The target was an RND transporter from Roseateles.

Target sequence, possibly a single domain of the protein: MDHAAHAPAASVPAAPAPWTLGELRKIDAAGGKITLKHEEIAHLDMPPMTMGFRLRSPSLLEGRKVGERVRFRVEMQSGGLVVTALELAP

Starting minibinder sequence: PPSPEEIREEVRELAEQLFGSPDEDVSPEEVRRAIARLVLRRYRDDEPERAIRPVLRSALRRYGLDVAPPPQ

A model of the two together, with the target as the first chain:
Amino acid sequence: MDHAAHAPAASVPAAPAPWTLGELRKIDAAGGKITLKHEEIAHLDMPPMTMGFRLRSPSLLEGRKVGERVRFRVEMQSGGLVVTALELAP
Amino acid sequence: PPSPEEIREEVRELAEQLFGSPDEDVSPEEVRRAIARLVLRRYRDDEPERAIRPVLRSALRRYGLDVAPPPQ
Repeated sequence: MDHAAHAPAASVPAAPAPWTLGELRKIDAAGGKITLKHEEIAHLDMPPMTMGFRLRSPSLLEGRKVGERVRFRVEMQSGGLVVTALELAP
Repeated sequence: PPSPEEIREEVRELAEQLFGSPDEDVSPEEVRRAIARLVLRRYRDDEPERAIRPVLRSALRRYGLDVAPPPQ
């Protein structure tokens, strides 16, 4: 059940950010932004909270709707947080 | 090591992303803490937290995130 919590952090090569879980709270497609109620984002040392994120691409919103549980990848780029992947949670 | 201007620009961009988007689901205090964590973490290896904190505090004040904003 807690498979992700027990998965070892085996040596990961220069891979993208790890998956983070959350709930999609708001979609601002015109602004290219979403609001996520997210769980801890370990690679950013960020506790669970609700916060807005900019999308790398509007195509990430295809098939998504408010209220879905999702997993996402986020990177801190110069001056901002950008969601680079967004999928339904397993 | 980051210059004060680089830190201010980082704070500005994060604040515009985080502060200007959300409705009632996101609190200004949580946004402030998130920005502070991100900046301190990003530059922790380059500059002691003590040197960065005053610049960070000043930058956050411009957005009313570190201290109560003045009444309009």

Every structure here was computed rather than measured, and every gain, loss or tie in binding is likewise a prediction.

## Candidate 1: E10L+L38F

E10L+L38F had weaker predicted binding than the starting design, which remained the parent. The changes put a leucine in place of a glutamate on the binder's first helix and enlarged a leucine on its second. Neither design could be placed reliably on the target, so no contacts were available to explain the difference.

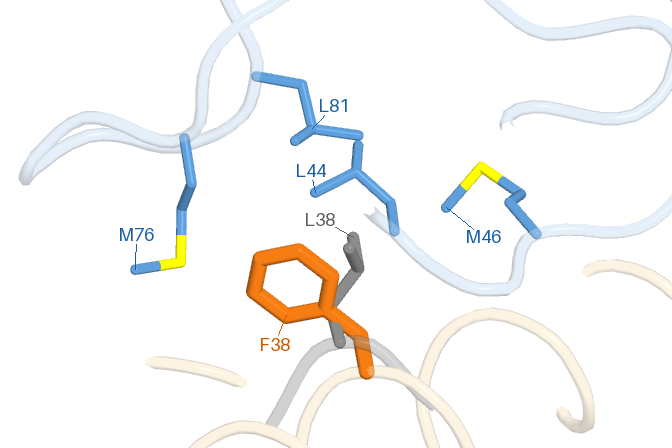
L38F is shown near target L44, M46, M76 and L81, with the old side chain in gray, the new one in orange and target residues in blue. Here and below, any dashes link polar atoms that lie close in one sampled model; the text goes by what most predictions agree on, which may be fewer bonds.

## Candidate 2: E10D

With E10D alone, predicted binding was stronger, and this candidate became the parent. The binder now settled into a defined position, with D10 resting against target M76 and hydrogen bonding to the backbone of target G79. Aspartate keeps the charge of glutamate but is one carbon shorter and less flexible, which may have held its carboxylate at a better distance from this target loop.

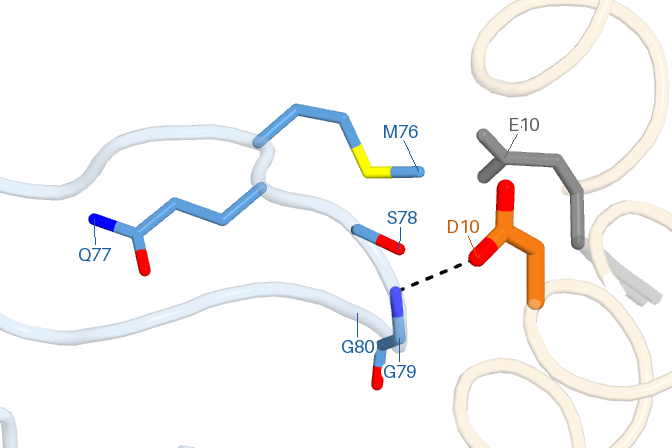
E10D is shown with target M76, Q77, S78, G79 and G80.

## Candidate 3: D10Q+E13N+L18W+L38W

D10Q+E13N+L18W+L38W made predicted binding much weaker and was discarded. All four positions had been at the interface. On the binder's first helix, D10 had bonded to the target G79 backbone, E13 had lain against G79 and formed a salt bridge with target R54, and L18 had met target M49 and M51. On the second helix, L38 had touched target L44 and L81.

The candidate had no dependable placement. Removing two carboxylates while forcing two tryptophans into spaces suited to smaller residues could have hurt in several ways, and no single change could be blamed.

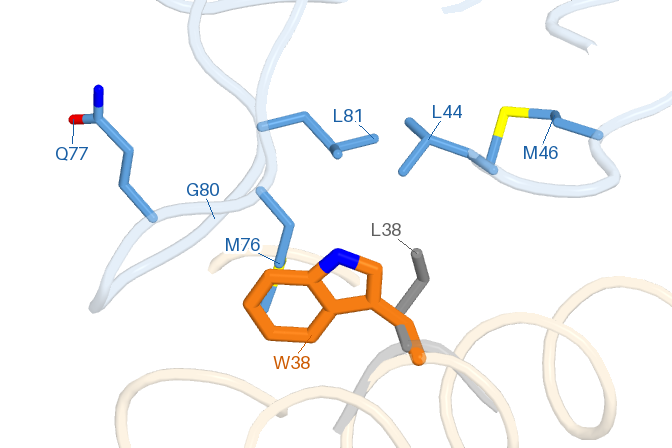
L38W is shown near target L44, M46, M76 and L81, with the candidate laid onto the parent's pose.

## Candidate 4: V11A+I52L

Predicted binding was far weaker for V11A+I52L, so the parent stayed. Neither V11 on the binder's first helix nor I52 on its third had kept up any contact with the target, yet the binding arrangement became uncertain. Lost contacts at these positions therefore did not explain the result. The changes may have disturbed the packing between the binder's own helices.

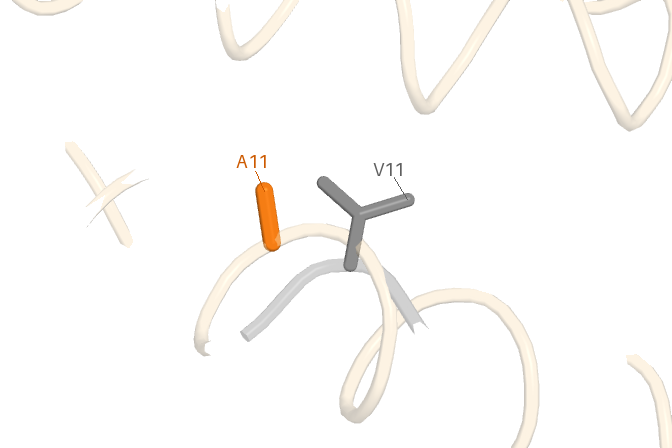
V11A is shown with no target residue close enough to draw.

## Candidate 5: L14G+Q17R

L14G+Q17R gave weaker predicted binding and was set aside. In the parent's first helix, L14 had nestled against target M76, G80 and L81. One turn along, Q17 had lain against target G52 and L81 and hydrogen bonded to the backbone of each, using its own backbone for G52.

No convincing complex emerged after the changes. Glycine removes the hydrophobic side chain and tends to loosen a helix, while arginine replaces a neutral amide with a longer, charged group. Either could have been responsible.

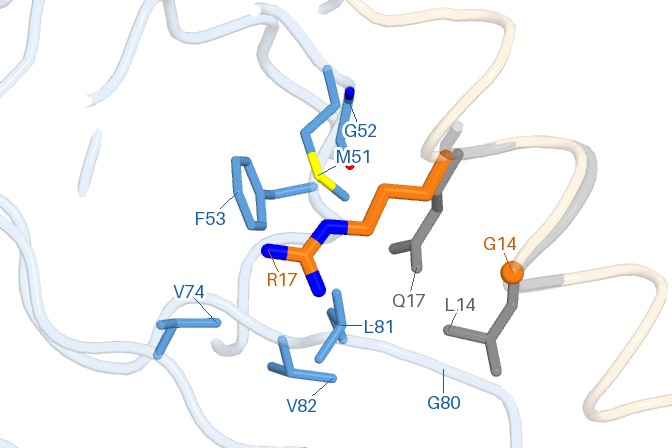
Q17R and L14G are shown near target M51, G52, G80 and L81, with the candidate laid onto the parent's pose.

## Candidate 6: E9R+F19L

For E9R+F19L, predicted binding was much stronger, and both changes were carried forward. E9, on the binder's first helix, had made no lasting target contact, whereas R9 hydrogen bonded to target S78. Arginine's length and hydrogen bond donors plausibly let it reach the loop that binder D10 already engaged.

Binder position 19 stayed out of contact as either phenylalanine or leucine, but it could have affected how the helices sat together. The large gain belonged to the pair, since neither change was tested alone.

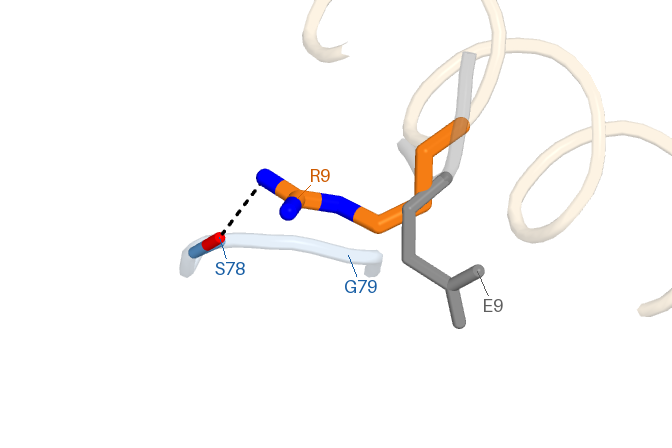
E9R is shown with target S78 and G79.

## Candidate 7: L18K+S21L

The parent was retained over L18K+S21L, whose predicted binding was weaker. Binder L18 had covered target M49 and M51. K18 kept M49 and hydrogen bonded to the target T50 backbone, but lost M51. In the following binder loop, S21 had touched target T50, and L21 extended this to T35 and M51. Binder D25 also gained a salt bridge with target K37.

The added contacts did not produce a net benefit. One possible reason was the cost of placing a charged lysine against a methionine patch, although the leucine's share was unknown.

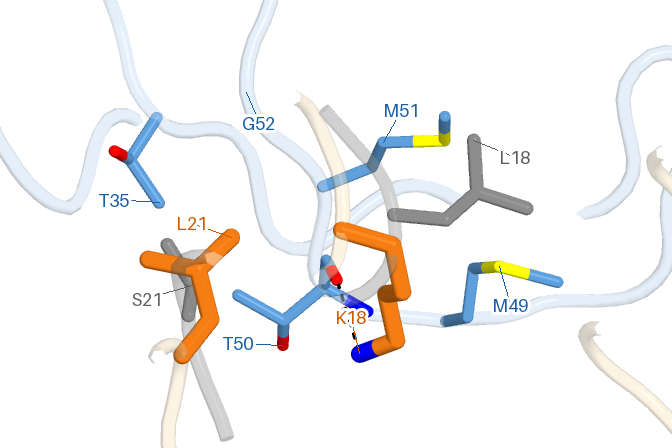
S21L and L18K are shown with target T35, M49, T50 and M51.

## Candidate 8: E13G

E13G led to stronger predicted binding and became the new parent. By this stage, binder E13 lay against target G79 without its earlier salt bridge to target R54. G13 only grazed G79, while binder Q17 gained contact with target G80. Removing the side chain may have let the first helix fit more closely against these two glycines, outweighing glycine's usual cost to helix stability.

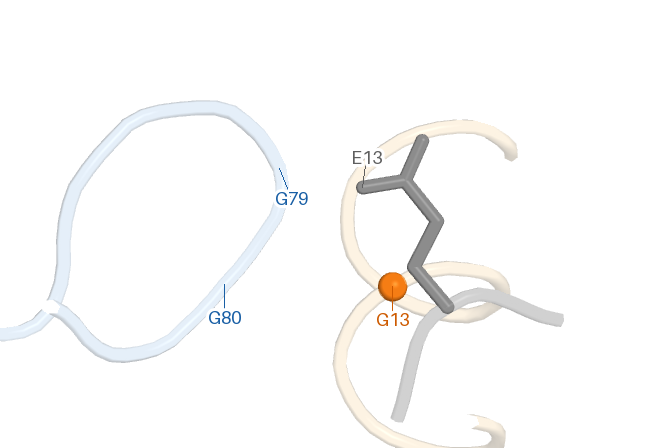
E13G is shown with target G79 and G80.

## Candidate 9: E16D

E16D left predicted binding essentially unchanged and was not adopted. Neither acid at this position on the binder's first helix engaged the target consistently. The shortening that had helped at binder position 10 apparently had nothing to act on here.

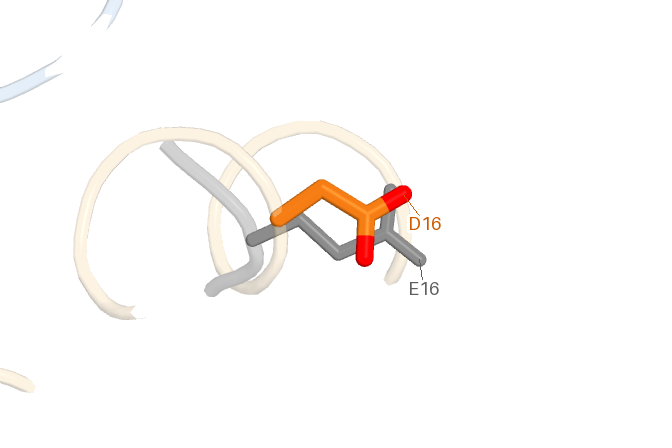
E16D is shown with no target residue within drawing range.

## Candidate 10: L14W

Predicted binding became much weaker with L14W, and the parent was kept. Binder L14 had fitted against target M76, G80 and L81, but the tryptophan version could not be positioned with confidence. The large, rigid ring probably did not fit between the helix and the target. Together with the earlier candidate carrying glycine here, this suggested a site that needed a hydrophobic side chain of moderate size.

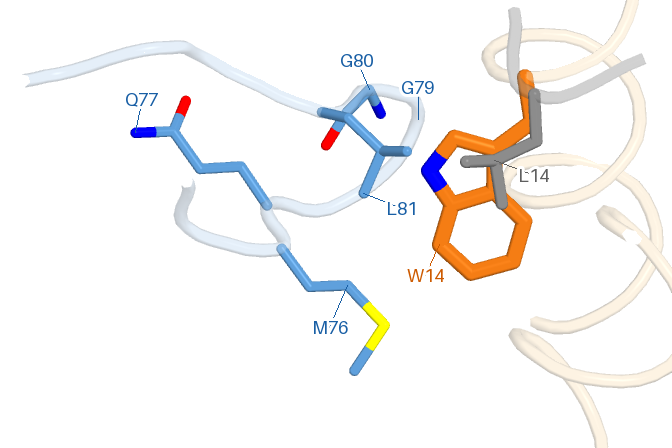
L14W is shown with target M76, G79, G80 and L81.

## Candidate 11: Q17E+L38F

Q17E+L38F was rejected with far weaker predicted binding. Binder Q17 had contacted target G52, G80 and L81, with hydrogen bonds to the G52 and L81 backbones, and binder L38 had sat against target L44, M76 and L81. The candidate lacked a well-defined binding position.

Glutamate resembles glutamine in shape, but it adds a charge and loses the amide's ability to donate a hydrogen bond. Phenylalanine may also have crowded the site at binder position 38. These possible costs were not separated.

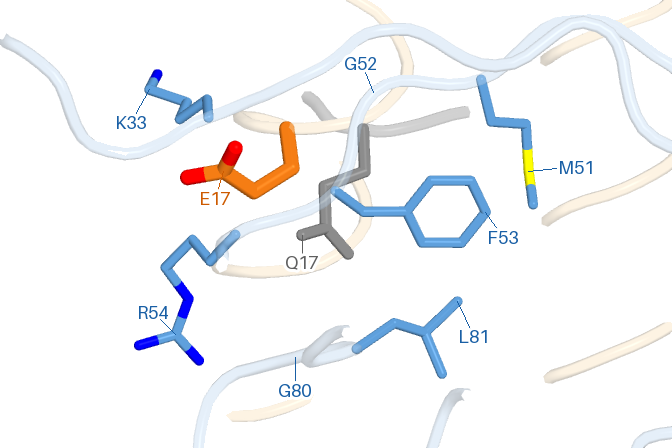
Q17E is shown with target M51, G52, R54, G80 and L81.

## Candidate 12: V26P

With V26P, predicted binding was about the same, and the valine stayed. V26, in the loop between the binder's first two helices, had leaned on target M49, while P26 only brushed M49 and T50. Binder E24 picked up contact with target T50 as binder S21 lost it. The loop seemed able to trade contacts at little cost.

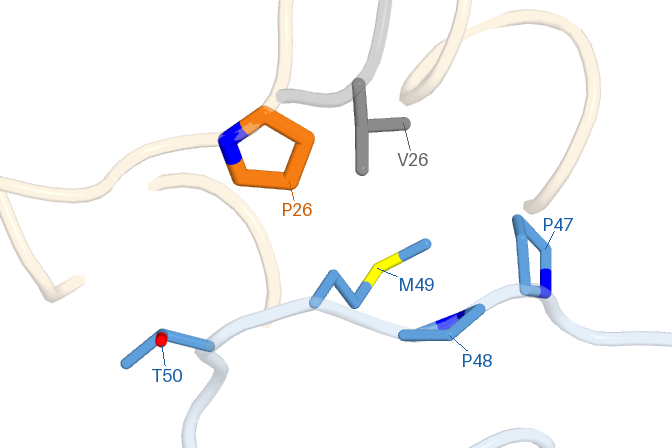
V26P is shown with target P47, P48, M49 and T50.

## Candidate 13: L38M

L38M made no clear difference to predicted binding and was not carried forward. Where binder L38 had met target L44, M76 and L81, M38 met target M46 and L81. Binder R41 also lost its hydrogen bond to the target H43 backbone. A flexible methionine could apparently find another fit in this hydrophobic patch, whereas every candidate with an aromatic residue here had fared worse, always alongside other changes.

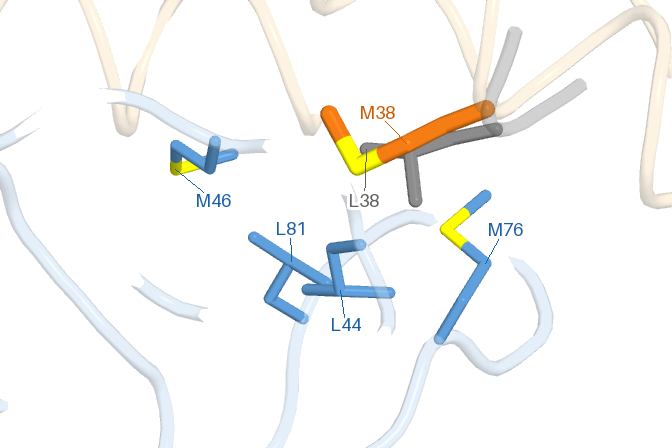
L38M is shown with target L44, M46, M76 and L81.

## Candidate 14: L18F+E30T+I52L+P69A

Stronger predicted binding followed L18F+E30T+I52L+P69A, and all four changes passed into the parent. Binder F18 kept the leucine's contacts with target M49 and M51 and also reached M46. On the binder's second helix, T30 lightly touched target P47 and M49, where E30 had made no regular contact. Binder positions 52 and 69 remained out of contact, and binder S21 exchanged its contact with target T50 for a hydrogen bond to T35.

Aromatic rings sit well against methionine side chains, making F18 a plausible contributor, though it was not isolated. The presence of I52L in an improved candidate also hinted that V11A had been the more damaging change in candidate 4.

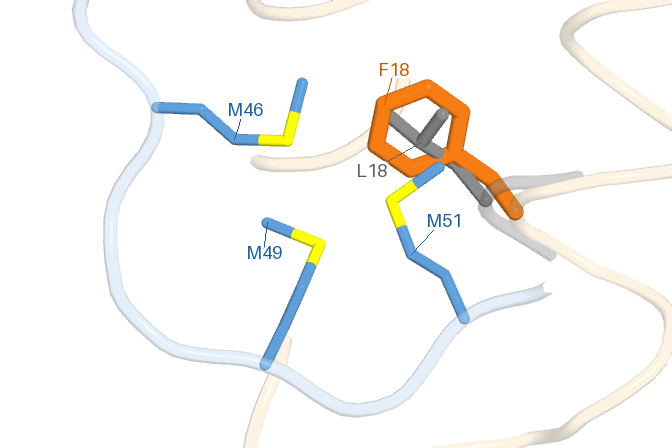
L18F is shown with target M46, M49 and M51.

## Candidate 15: E6D+G20A+R42P+E47F

E6D+G20A+R42P+E47F produced weaker predicted binding, leaving the parent in place. R42, on the binder's second helix, had stretched along target M76, Q77 and S78, and P42 kept none of those contacts. Binder positions 6, 20 and 47 had no persistent target contact before or after, while binder S21 lost its bond to target T35. Proline was the likeliest cause, since it both removed a long contacting side chain and could disrupt the helix, but it was not tested alone.

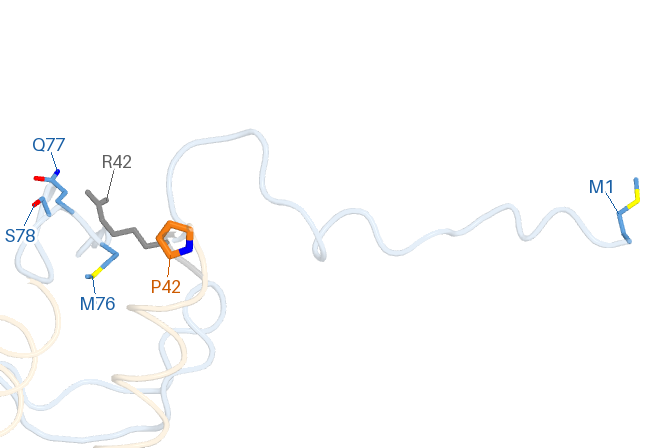
R42P is shown with target M76, Q77 and S78.

## Candidate 16: G13D

Predicted binding was weaker after G13D, so glycine was retained. Binder D13 made fuller contact with target G79 than glycine had, and binder F18 and R41 gained contacts with target L81 and L44, respectively. However, binder D10 lost its hydrogen bond to the target G79 backbone, and binder R42 lost touch with target Q77. As with glutamate earlier, a side chain at position 13 seemed to interfere with the best fit against this target loop.

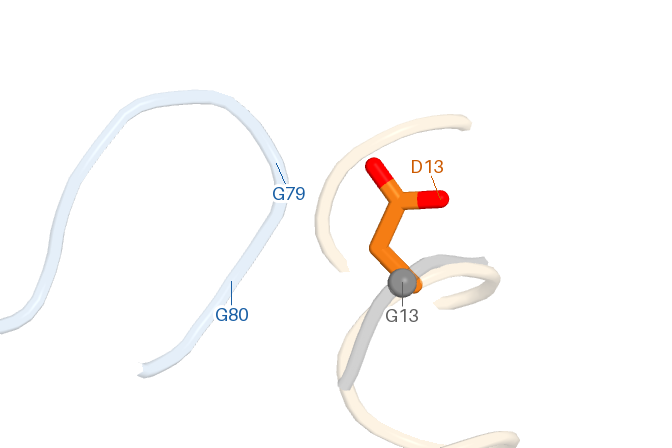
G13D is shown with target G79 and G80.

## Candidate 17: L14M+D23Q

L14M+D23Q was dropped because its predicted binding was weaker. Binder M14 kept contact with target M76 but lost the leucine's contacts with G80 and L81. In the binder loop, Q23 preserved D23's hydrogen bond to the target T50 backbone but no longer rested against that residue. Binder S21 lost its bond to target T35 as well. Branched leucine may have filled its site better than methionine, although the loop change could also have contributed.

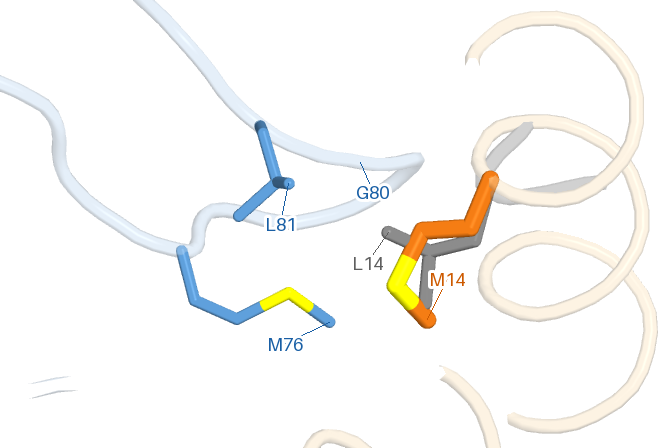
L14M is shown with target M76, G80 and L81.

## Candidate 18: V31I

V31I had no appreciable effect on predicted binding, and the parent stood. Neither valine nor isoleucine at this position on the binder's second helix held a contact with the target. The extra carbon appeared to be accommodated without benefit.

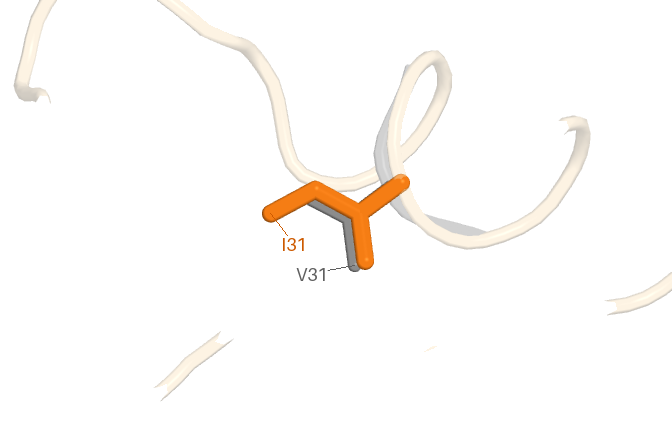
V31I is shown with no target residue near enough to include.

## Candidate 19: S21V

Predicted binding held roughly level with S21V, which was not kept. Binder S21 had hydrogen bonded to target T35, whereas V21 lay against target T35, T50 and M51. Broader nonpolar contact seemed to offset the lost bond, suggesting that this loop position could accept either kind of small side chain.

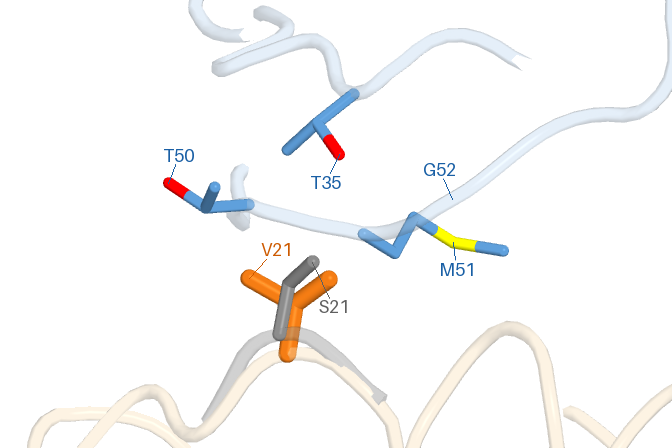
S21V is shown with target T35, T50, M51 and G52.

## The best design and what the target favored

Candidate 14 was the best design overall. It carried E9R+E10D+E13G+L18F+F19L+E30T+I52L+P69A, and it had a confidently modelled interface and much stronger predicted binding than the starting design.

Final sequence: PPSPEEIRRDVRGLAEQFLGSPDEDVSPETVRRAIARLVLRRYRDDEPERALRPVLRSALRRYGLDVAAPPQ

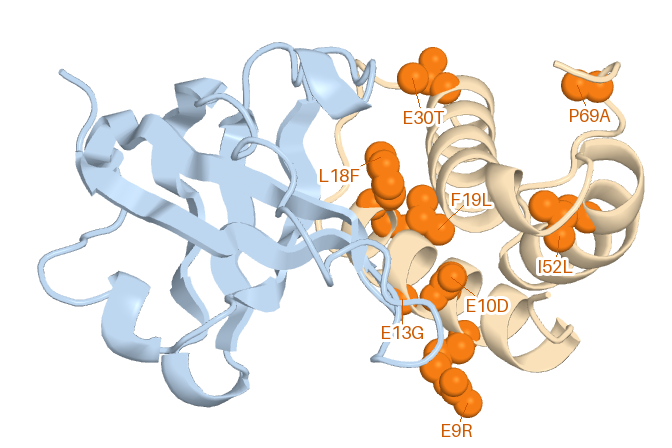
The final complex is shown with the target in pale blue, the binder in pale orange and the side chains that differ from the start as orange spheres.

The predictions favored a hydrophobic center with carefully sized side chains. Binder L14 fitted against target M76, G80 and L81, and no candidate replacing it did as well. Binder L38 covered target L44, M76 and L81, with methionine an acceptable substitute. At binder position 18, leucine or phenylalanine suited target M49 and M51, and phenylalanine also reached M46.

Around that center, the favored polar residues often bonded to the target's backbone. A short acid at binder position 10 engaged target G79, helped by leaving position 13 as glycine. A neutral glutamine at binder position 17 met target G52 and L81, and binder D23 bonded to target T50. Arginines lined the second helix: binder R37 bonded to the target D45 backbone, R41 formed a salt bridge with D45 and bonded to the target H43 backbone, and R42 lay along target M76 to S78. Binder R9 came with a large predicted gain, but its bond to target S78 was not among the final contacts. Binder loop positions 21 and 26 tolerated some variation.

The clearest things to avoid, according to the predictions, were tryptophan at binder position 14 and an acidic side chain at 13. Evidence from combined changes also argued against glycine or methionine at 14, a charge at 17, lysine or tryptophan at 18, aromatic residues at 38, proline at 42 and shrinking V11, even though that valine lay outside the interface.